# Exploring a nanobody interface with a SpoIIAA-like protein

The target is a SpoIIAA-like protein from Pontibacter.

Target sequence: MVISDSSYALVTYLKEADVLSISWKLKPDTDQFRNLYWQVLQFVKTNPKICYYSTDISRIGPFDAEQEIWLSREYYPQVSDIIGVDIYAAVIFSEGHFKALVNNYIASQLLPVHDFIHFNYFTDKAEAMDWLLYMQKGQDLAMVAKS

Starting nanobody, numbered sequentially rather than by an antibody scheme: QVQLVETGGGLVQPGGSLRLSCTASGFTSREIFSNWVRQAPGKGLEWLSGIIINTGKTGYADSVKGRFTISRDNAKNTLYLQMNSLQPDDTAVYFCAKNGYEYDEELGLYLRRLYWGQGTQVTVSS

In silico complex, binder last:
């Protein structure tokens, strides 16, 4: 199901995998970046049971510091309020962007960490999807174990 | 108390090999990357290699690709850098750097931090 398809990003909901996927095509400007996440937030408001997310930055590299700050301070708290449980986010990046990804962390030091988001990083989309499916099975097993 | 301690530096002849170790303690469970960085005399910091803790995927700077190998022993919480075919321009202080999280009691939140070791000197000279 295609939620948004623009010159800079594709947003899809993969119903069989229960994954909301963002695939970046071109580096966004501030308005494009925030508008994409606000569209995702609107979809999450109507589908608050989706807990498994994929973001492919392999074509654009890591977000800049301003974008990371906005996500951390403005966007993620709203997602937390809507979903109310932990979520799992696979980040797919290019190995050639490894240094840039590390530099992004250096530039974003002292930024709040959101405990409800479990990030993991991949250079292979299939491995990212396998991880998200594994986490789904783990959540199902945890619910059964409580019974 | 977060602590990183590098060992294994020293003097080696051109073409030689060294293995650096970095032992970490006091870190939380939300670590993502561990890295090696160096600083040559009179130069800035140069990122060399990193490893994603959860997946084991590695990255290398072009200057060291094929000569250096990053690895990690999770049981010992130790990061390694195997350096082969060393050249005089590899002379530097080598640091491990690790992403971590520090609880801030005033904010009531965990904050992102980048931690550095004290460094270990590598000298490549005949």
């Amino acid at each position: 199901m295609v939620i948004s398809d623009s010159s800079y990003a594709l947003v899809t909901y993969l119903k069989e995998a229960d994954v909301l996927s963002i695939s970046w095509k071109l580096k966004p400007d501030t308005d494009q970046f925030r508008n994409l996440y606000w569209q995702v937030l609107q979809f999450v408001k109507t589908n608050p049971k989706i807990c498994y997310y994929s973001t492919d930055i392999s074509r654009i590299g890591p977000f800049d510091a301003e974008q990371e700050i906005w996500l951390s301070r403005e966007y993620y708290p709203q997602v937390s309020d809507i979903i109310g449980v932990d979520i799992y986010a696979a980040v797919i990046f290019s190995e050639g962007h490894f240094k840039a990804l590390v530099n992004n962390y250096i530039a974003s030091q002292l930024l709040p960490v959101h405990d409800f988001i479990h990030f993991n990083y991949f250079t292979d989309k299939a491995e990212a999807m396998d991880w998200l499916l594994y986490m789904q099975k783990g959540q199902d097993l945890a619910m059964v174990a409580k019974s | 108390q977060v602590q990183l301690v590098e060992t294994g530096g020293g003097l080696v002849q051109p073409g030689g090999s060294l293995r650096l170790s970095c032992t970490a303690s006091g870190f939380t469970s939300r670590e993502i990357f561990s890295n090696w960085v160096r600083q040559a005399p009179g130069k800035g910091l140069e990122w060399l290699s990193g490893i994603i803790i959860n997946t084991g995927k590695t990255g290398y700077a072009d200057s060291v690709k094929g000569r250096f190998t990053i690895s990690r022993d999770n049981a010992k919480n130790t990061l390694y850098l195997q350096m082969n075919s060393l050249q005089p321009d590899d002379t530097a202080v080598y640091f491990c750097a690790k992403n971590g999280y520090e609880y801030d009691e005033e904010l009531g939140l965990y904050l992102r931090r980048l931690y550095w070791g004290q460094g270990t000197q590598v000298t490549v000279s005949s």

All structures and outcomes here are computed predictions, untested by experiment.

## 1. R to Y at position 30, L to M at position 111

The predicted interaction between the target and this variant suffers greatly. In the starting binder, R30 of CDR1 hydrogen-bonds to the backbone of target D115 and I117, while L111 of CDR3 rests against target L110 and P112. The variant cannot be placed reliably. Tyrosine may fail to reproduce arginine's hydrogen bonds, but either replacement could be responsible. The starting design remains the parent.

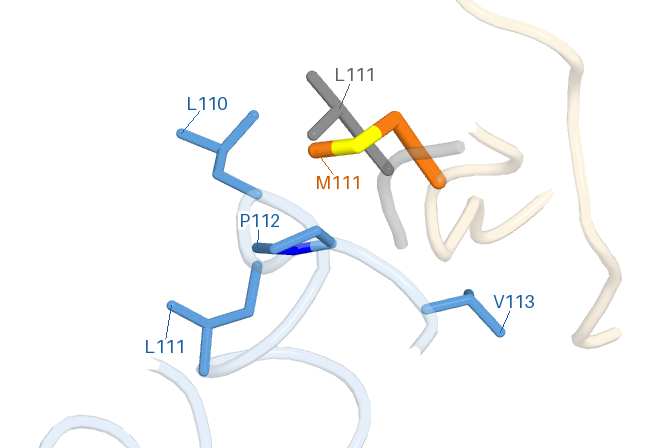
L to M at binder position 111 near target L110, L111, P112 and V113, with the old side chain gray, the new one orange and target residues blue. These views use one predicted model apiece and draw its polar contacts as dashes; the discussion ignores those that don't recur across predictions.

## 2. I to L at position 52

This replacement boosts predicted affinity for the target. Both side chains reach from CDR2 into an aromatic cluster of target F93, F98 and Y121. Nearby, binder N54 gains hydrogen bonds to target N120 and the Y121 backbone. Leucine branches farther from the backbone than isoleucine, which may let the loop settle more favorably. This design becomes the parent.

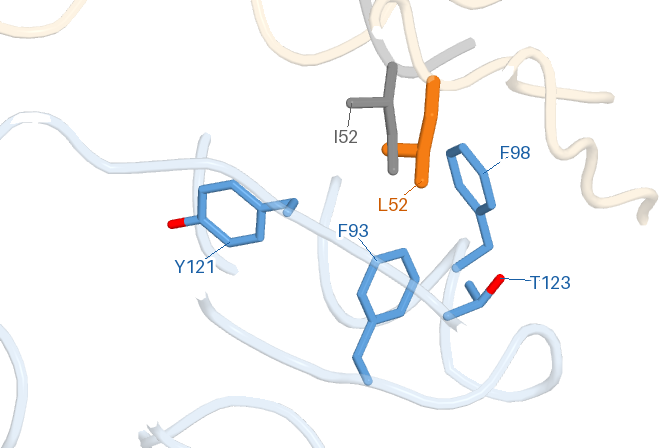
I to L at binder position 52, beside target F93, F98 and Y121.

## 3. G to A at position 59, L to I at position 111

Our model suggests that this pair enhances recognition of the target. In CDR2, G59 only grazes target F98, whereas alanine's methyl group packs against it. Binder I111 keeps the contact with target L110 and adds target L111. Elsewhere, binder R30 gains a salt bridge to target D115, and framework W47 loses target V102. Added nonpolar packing plausibly helps, though the credit cannot be divided. Both replacements carry forward.

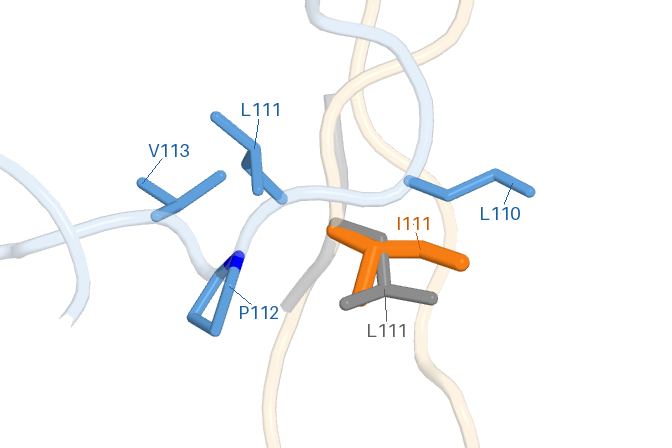
L to I at binder position 111, beside target L110, L111 and P112.

## 4. N to Y at position 35, N to L at position 54

This pair is worth a look, because it severely impairs predicted binding. Binder position 35 in CDR1 touches target V102 either way. Binder L54 contacts target N120, F122 and W131, but gives up asparagine's hydrogen bond to N120. The R30 salt bridge also disappears. The lost polar contacts may outweigh the new packing, or tyrosine may be too bulky. The parent stays.

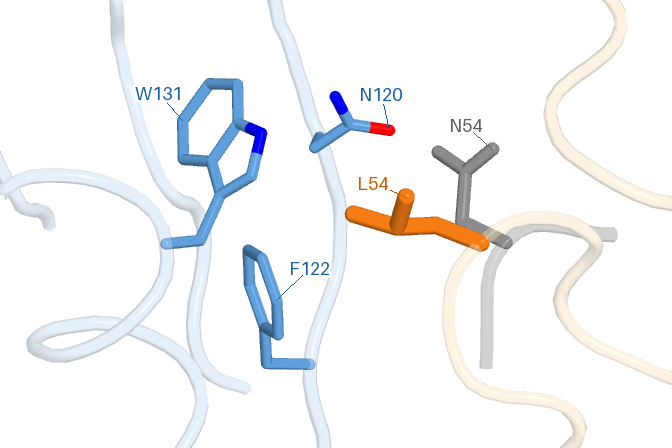
N to L at binder position 54, with target N120, F122 and W131.

## 5. L to A at position 114

The modelled interaction with the target suffers badly. In CDR3, L114 lies against target Y105 and I106. Alanine preserves the backbone hydrogen bond to target Q109 but reaches neither of those side chains. Gains elsewhere, including a salt bridge from binder R112 to target E68, apparently cannot compensate. The parent keeps L114.

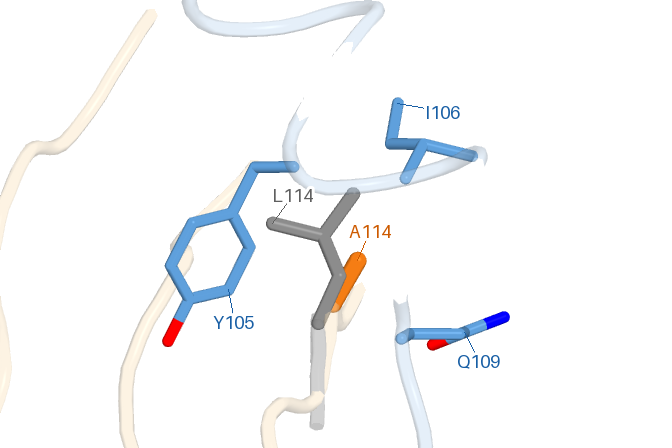
L to A at binder position 114, near target Y105, I106 and Q109.

## 6. N to L at position 99

This replacement sharply compromises expected affinity. N99 in CDR3 sits against target Y105, and with leucine no dependable bound arrangement emerges. The two residues are similar in size, so the amide's polarity or flat shape may matter, although the contacts do not show why. The parent is unchanged.

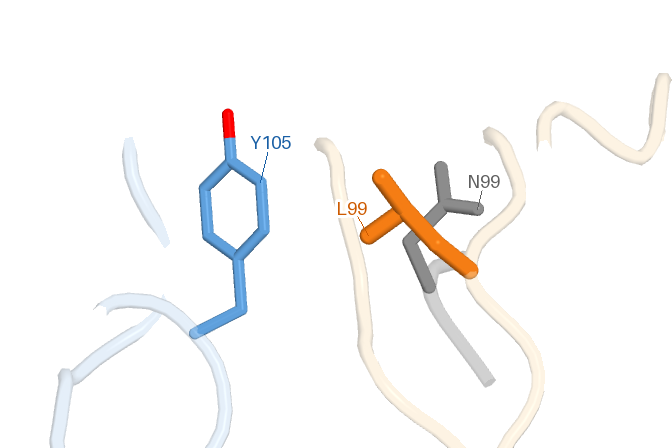
N to L at binder position 99, next to target Y105.

## 7. A to R at position 59

Our model suggests that arginine here greatly hinders recognition. Binder A59 fits against target F98, while the variant's placement is too uncertain to assign contacts. A site that accepts glycine or alanine probably has trouble housing a long, charged side chain. Alanine is retained.

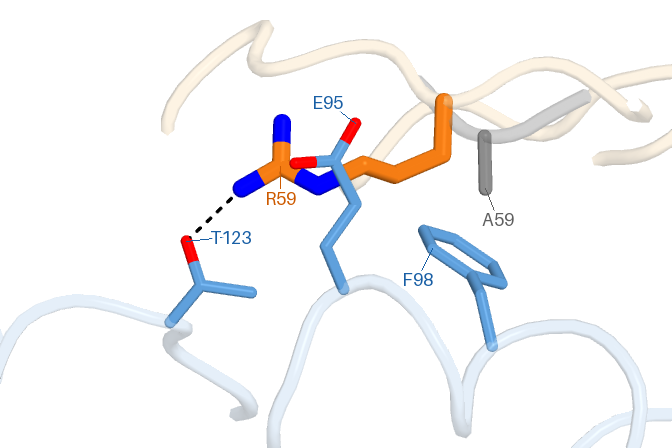
A to R at binder position 59, with target E95, F98 and T123.

## 8. I to V at position 51, L to V at position 52

These CDR2 replacements deserve a look, because they strongly impair predicted binding. In the parent, I51 only brushes target F98, while L52 engages target F93, F98 and Y121. The variant yields no trustworthy complex. Valine may be too short at position 52, though the effect of its neighbor cannot be separated. Neither replacement is kept.

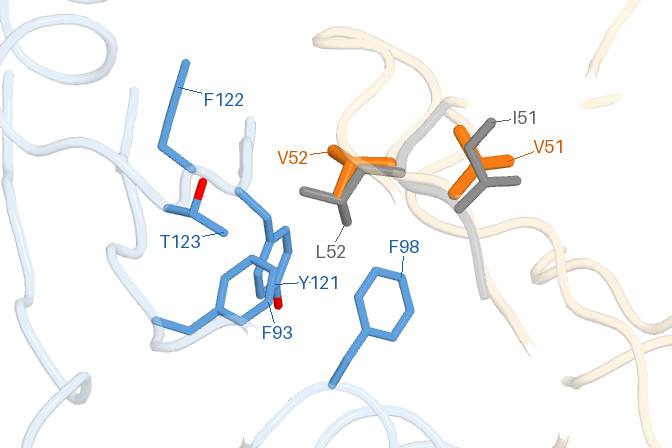
I to V at binder position 51 and L to V at position 52, near target F93, F98 and Y121.

## 9. Y to F at position 110, R to Y at position 112

The computed interaction suffers heavily. The parent's CDR3 pairs backbone to backbone with a target loop: Y110 with target V113, and R112 with target L110 and L111. R112 also touches target Y105 and hydrogen-bonds to target S108. How the variant would dock is unclear. Losing arginine's flexible, polar reach is a plausible cause, but the hydroxyl at position 110 goes too. The parent stands.

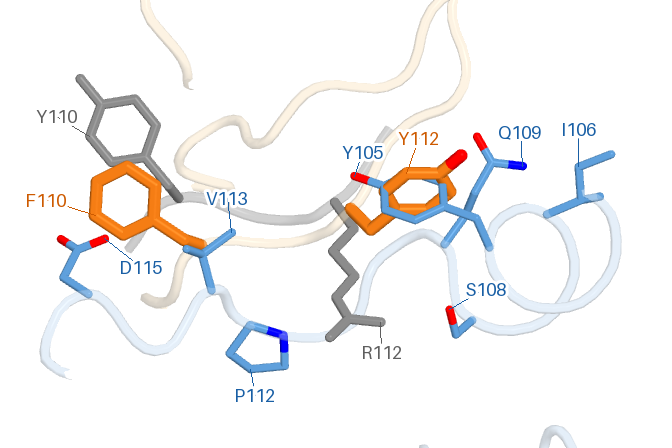
Y to F at binder position 110 and R to Y at position 112, overlaid on the parent's pose near target Y105, S108 and V113.

## 10. I to M at position 32, N to E at position 35

These CDR1 replacements severely compromise predicted affinity. In the parent, I32 meets target Y121 and N35 meets target V102. No reliable binding geometry is found for the variant. A charge beside nonpolar valine could be costly, although methionine may also contribute. Both replacements are dropped.

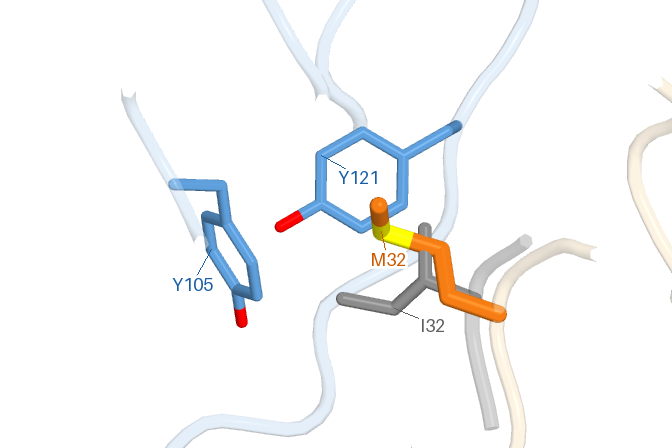
I to M at binder position 32, beside target Y105 and Y121.

## 11. L to T at position 114

Our model suggests that threonine leaves recognition about the same. Binder T114 loses target Y105 but retains target I106 and the backbone hydrogen bond to Q109. Alanine in design 5 produces similar shifts elsewhere, yet loses I106 as well and fares far worse. This points to I106 as the more important packing partner. With no clear gain, the parent keeps leucine.

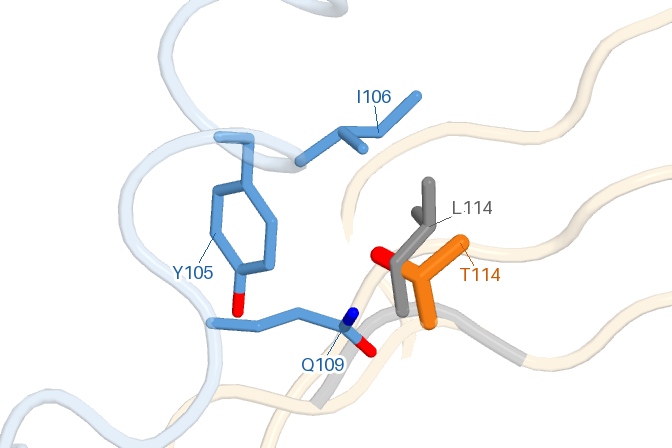
L to T at binder position 114, near target Y105, I106 and Q109.

## 12. Y to D at position 101, I to L at position 111

This pair merits a look, because it improves predicted binding. In CDR3, Y101 leans on target V113, whereas aspartate only skims target Y105 and V113. Restoring leucine at binder position 111 keeps target L110 but loses target L111. Meanwhile, binder R30 gains contact with target V113, and binder F33 with target L101. Both replaced positions lose packing, so their own contacts do not explain the improvement. This design becomes the parent.

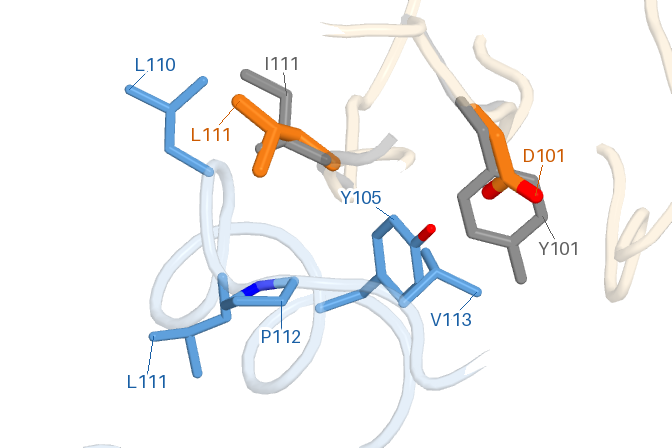
Y to D at binder position 101 and I to L at position 111, with target Y105, L110, L111 and V113.

## 13. I to N at position 32

The predicted interaction with the target suffers. In this parent, I32 spans target Y105 and Y121, but asparagine touches only Y121. A nonpolar side chain seems better suited to these two aromatic rings than an amide. Isoleucine stays.

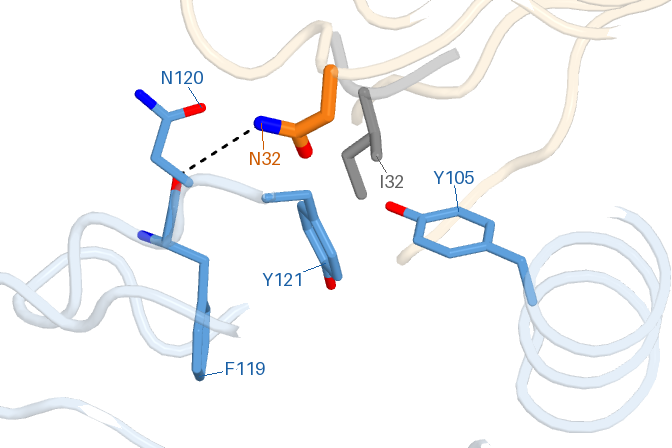
I to N at binder position 32, beside target Y105 and Y121.

## 14. L to I at position 52, Y to I at position 110

These replacements greatly compromise computed affinity. Binder I52 keeps target F93 and F98 but loses Y121. Binder I110 preserves both the packing and the backbone hydrogen bond with target V113. The result agrees with the preference for L52 in design 2, though losing the tyrosine ring may add to the cost. The parent is retained.

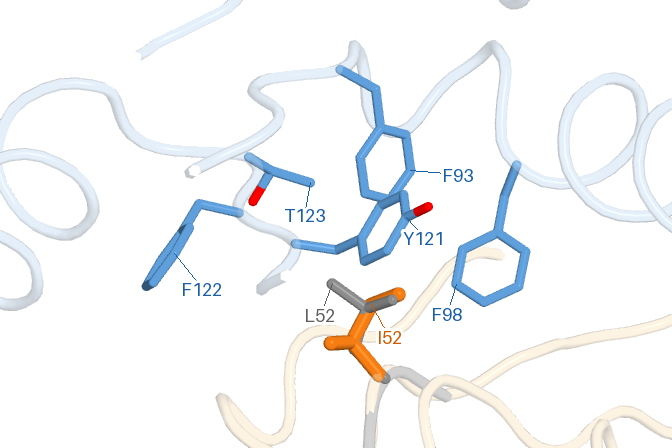
L to I at binder position 52, with target F93, F98 and Y121.

## 15. T to D at position 58, L to Y at position 111

Our model suggests that this pair hinders recognition. Position 58 in CDR2 scarcely reaches target E95 with either residue. Binder Y111 spreads across target L110, L111 and P112, and binder K57 gains a salt bridge to E95. However, binder L109 loses target P112, and binder R30 loses target V113. The larger ring may displace useful contacts, but its effect is not isolated. Neither replacement carries forward.

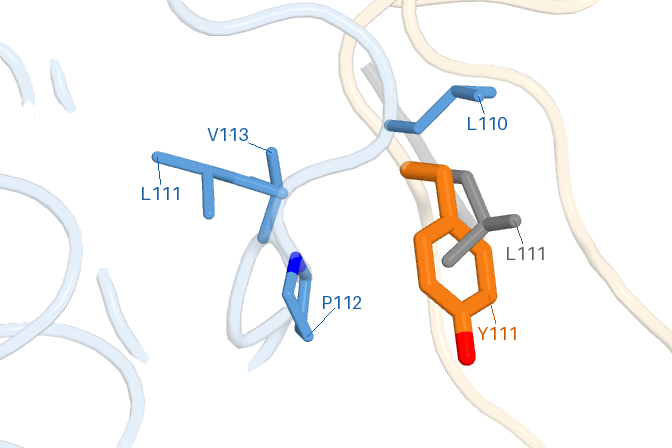
L to Y at binder position 111, near target L110, L111 and P112.

## What the predictions favor

Design 12 is the best overall, with a confidently modelled interface and far better predicted binding than the start. It differs from the start by carrying L52, A59 and D101.

Final sequence: QVQLVETGGGLVQPGGSLRLSCTASGFTSREIFSNWVRQAPGKGLEWLSGILINTGKTAYADSVKGRFTISRDNAKNTLYLQMNSLQPDDTAVYFCAKNGDEYDEELGLYLRRLYWGQGTQVTVSS

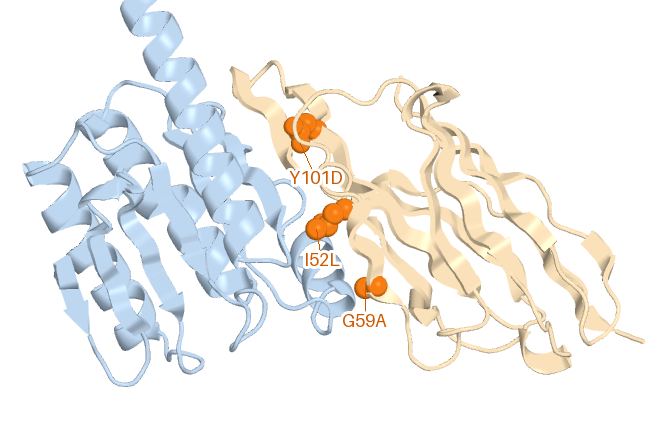
The whole final complex, with the target pale blue, the binder pale orange and side chains that differ from the start as orange spheres.

The predictions favor well-fitted nonpolar side chains against the target's aromatic residues. Binder L52 meets target F93, F98 and Y121, the small A59 meets F98, and I32 bridges target Y105 and Y121. Binder F33 and W47 extend this packing, and position 114 appears to need enough side chain to reach target I106, as leucine and threonine do.

The favored design also keeps polar contacts: binder R30 to the target backbone, N54 to target N120, K57 to target E127, and R112 to target E68 and S108. Binder positions 110 and 112 supply backbone pairing with the target loop. D101 is supported only in combination with binder L111.

The predictions argue against isoleucine at binder position 52, arginine at 59, asparagine at 32, leucine at 99 and alanine at 114. Replacing binder R30, N35, N54, Y110 or R112 also looks risky, although that evidence comes only from paired replacements.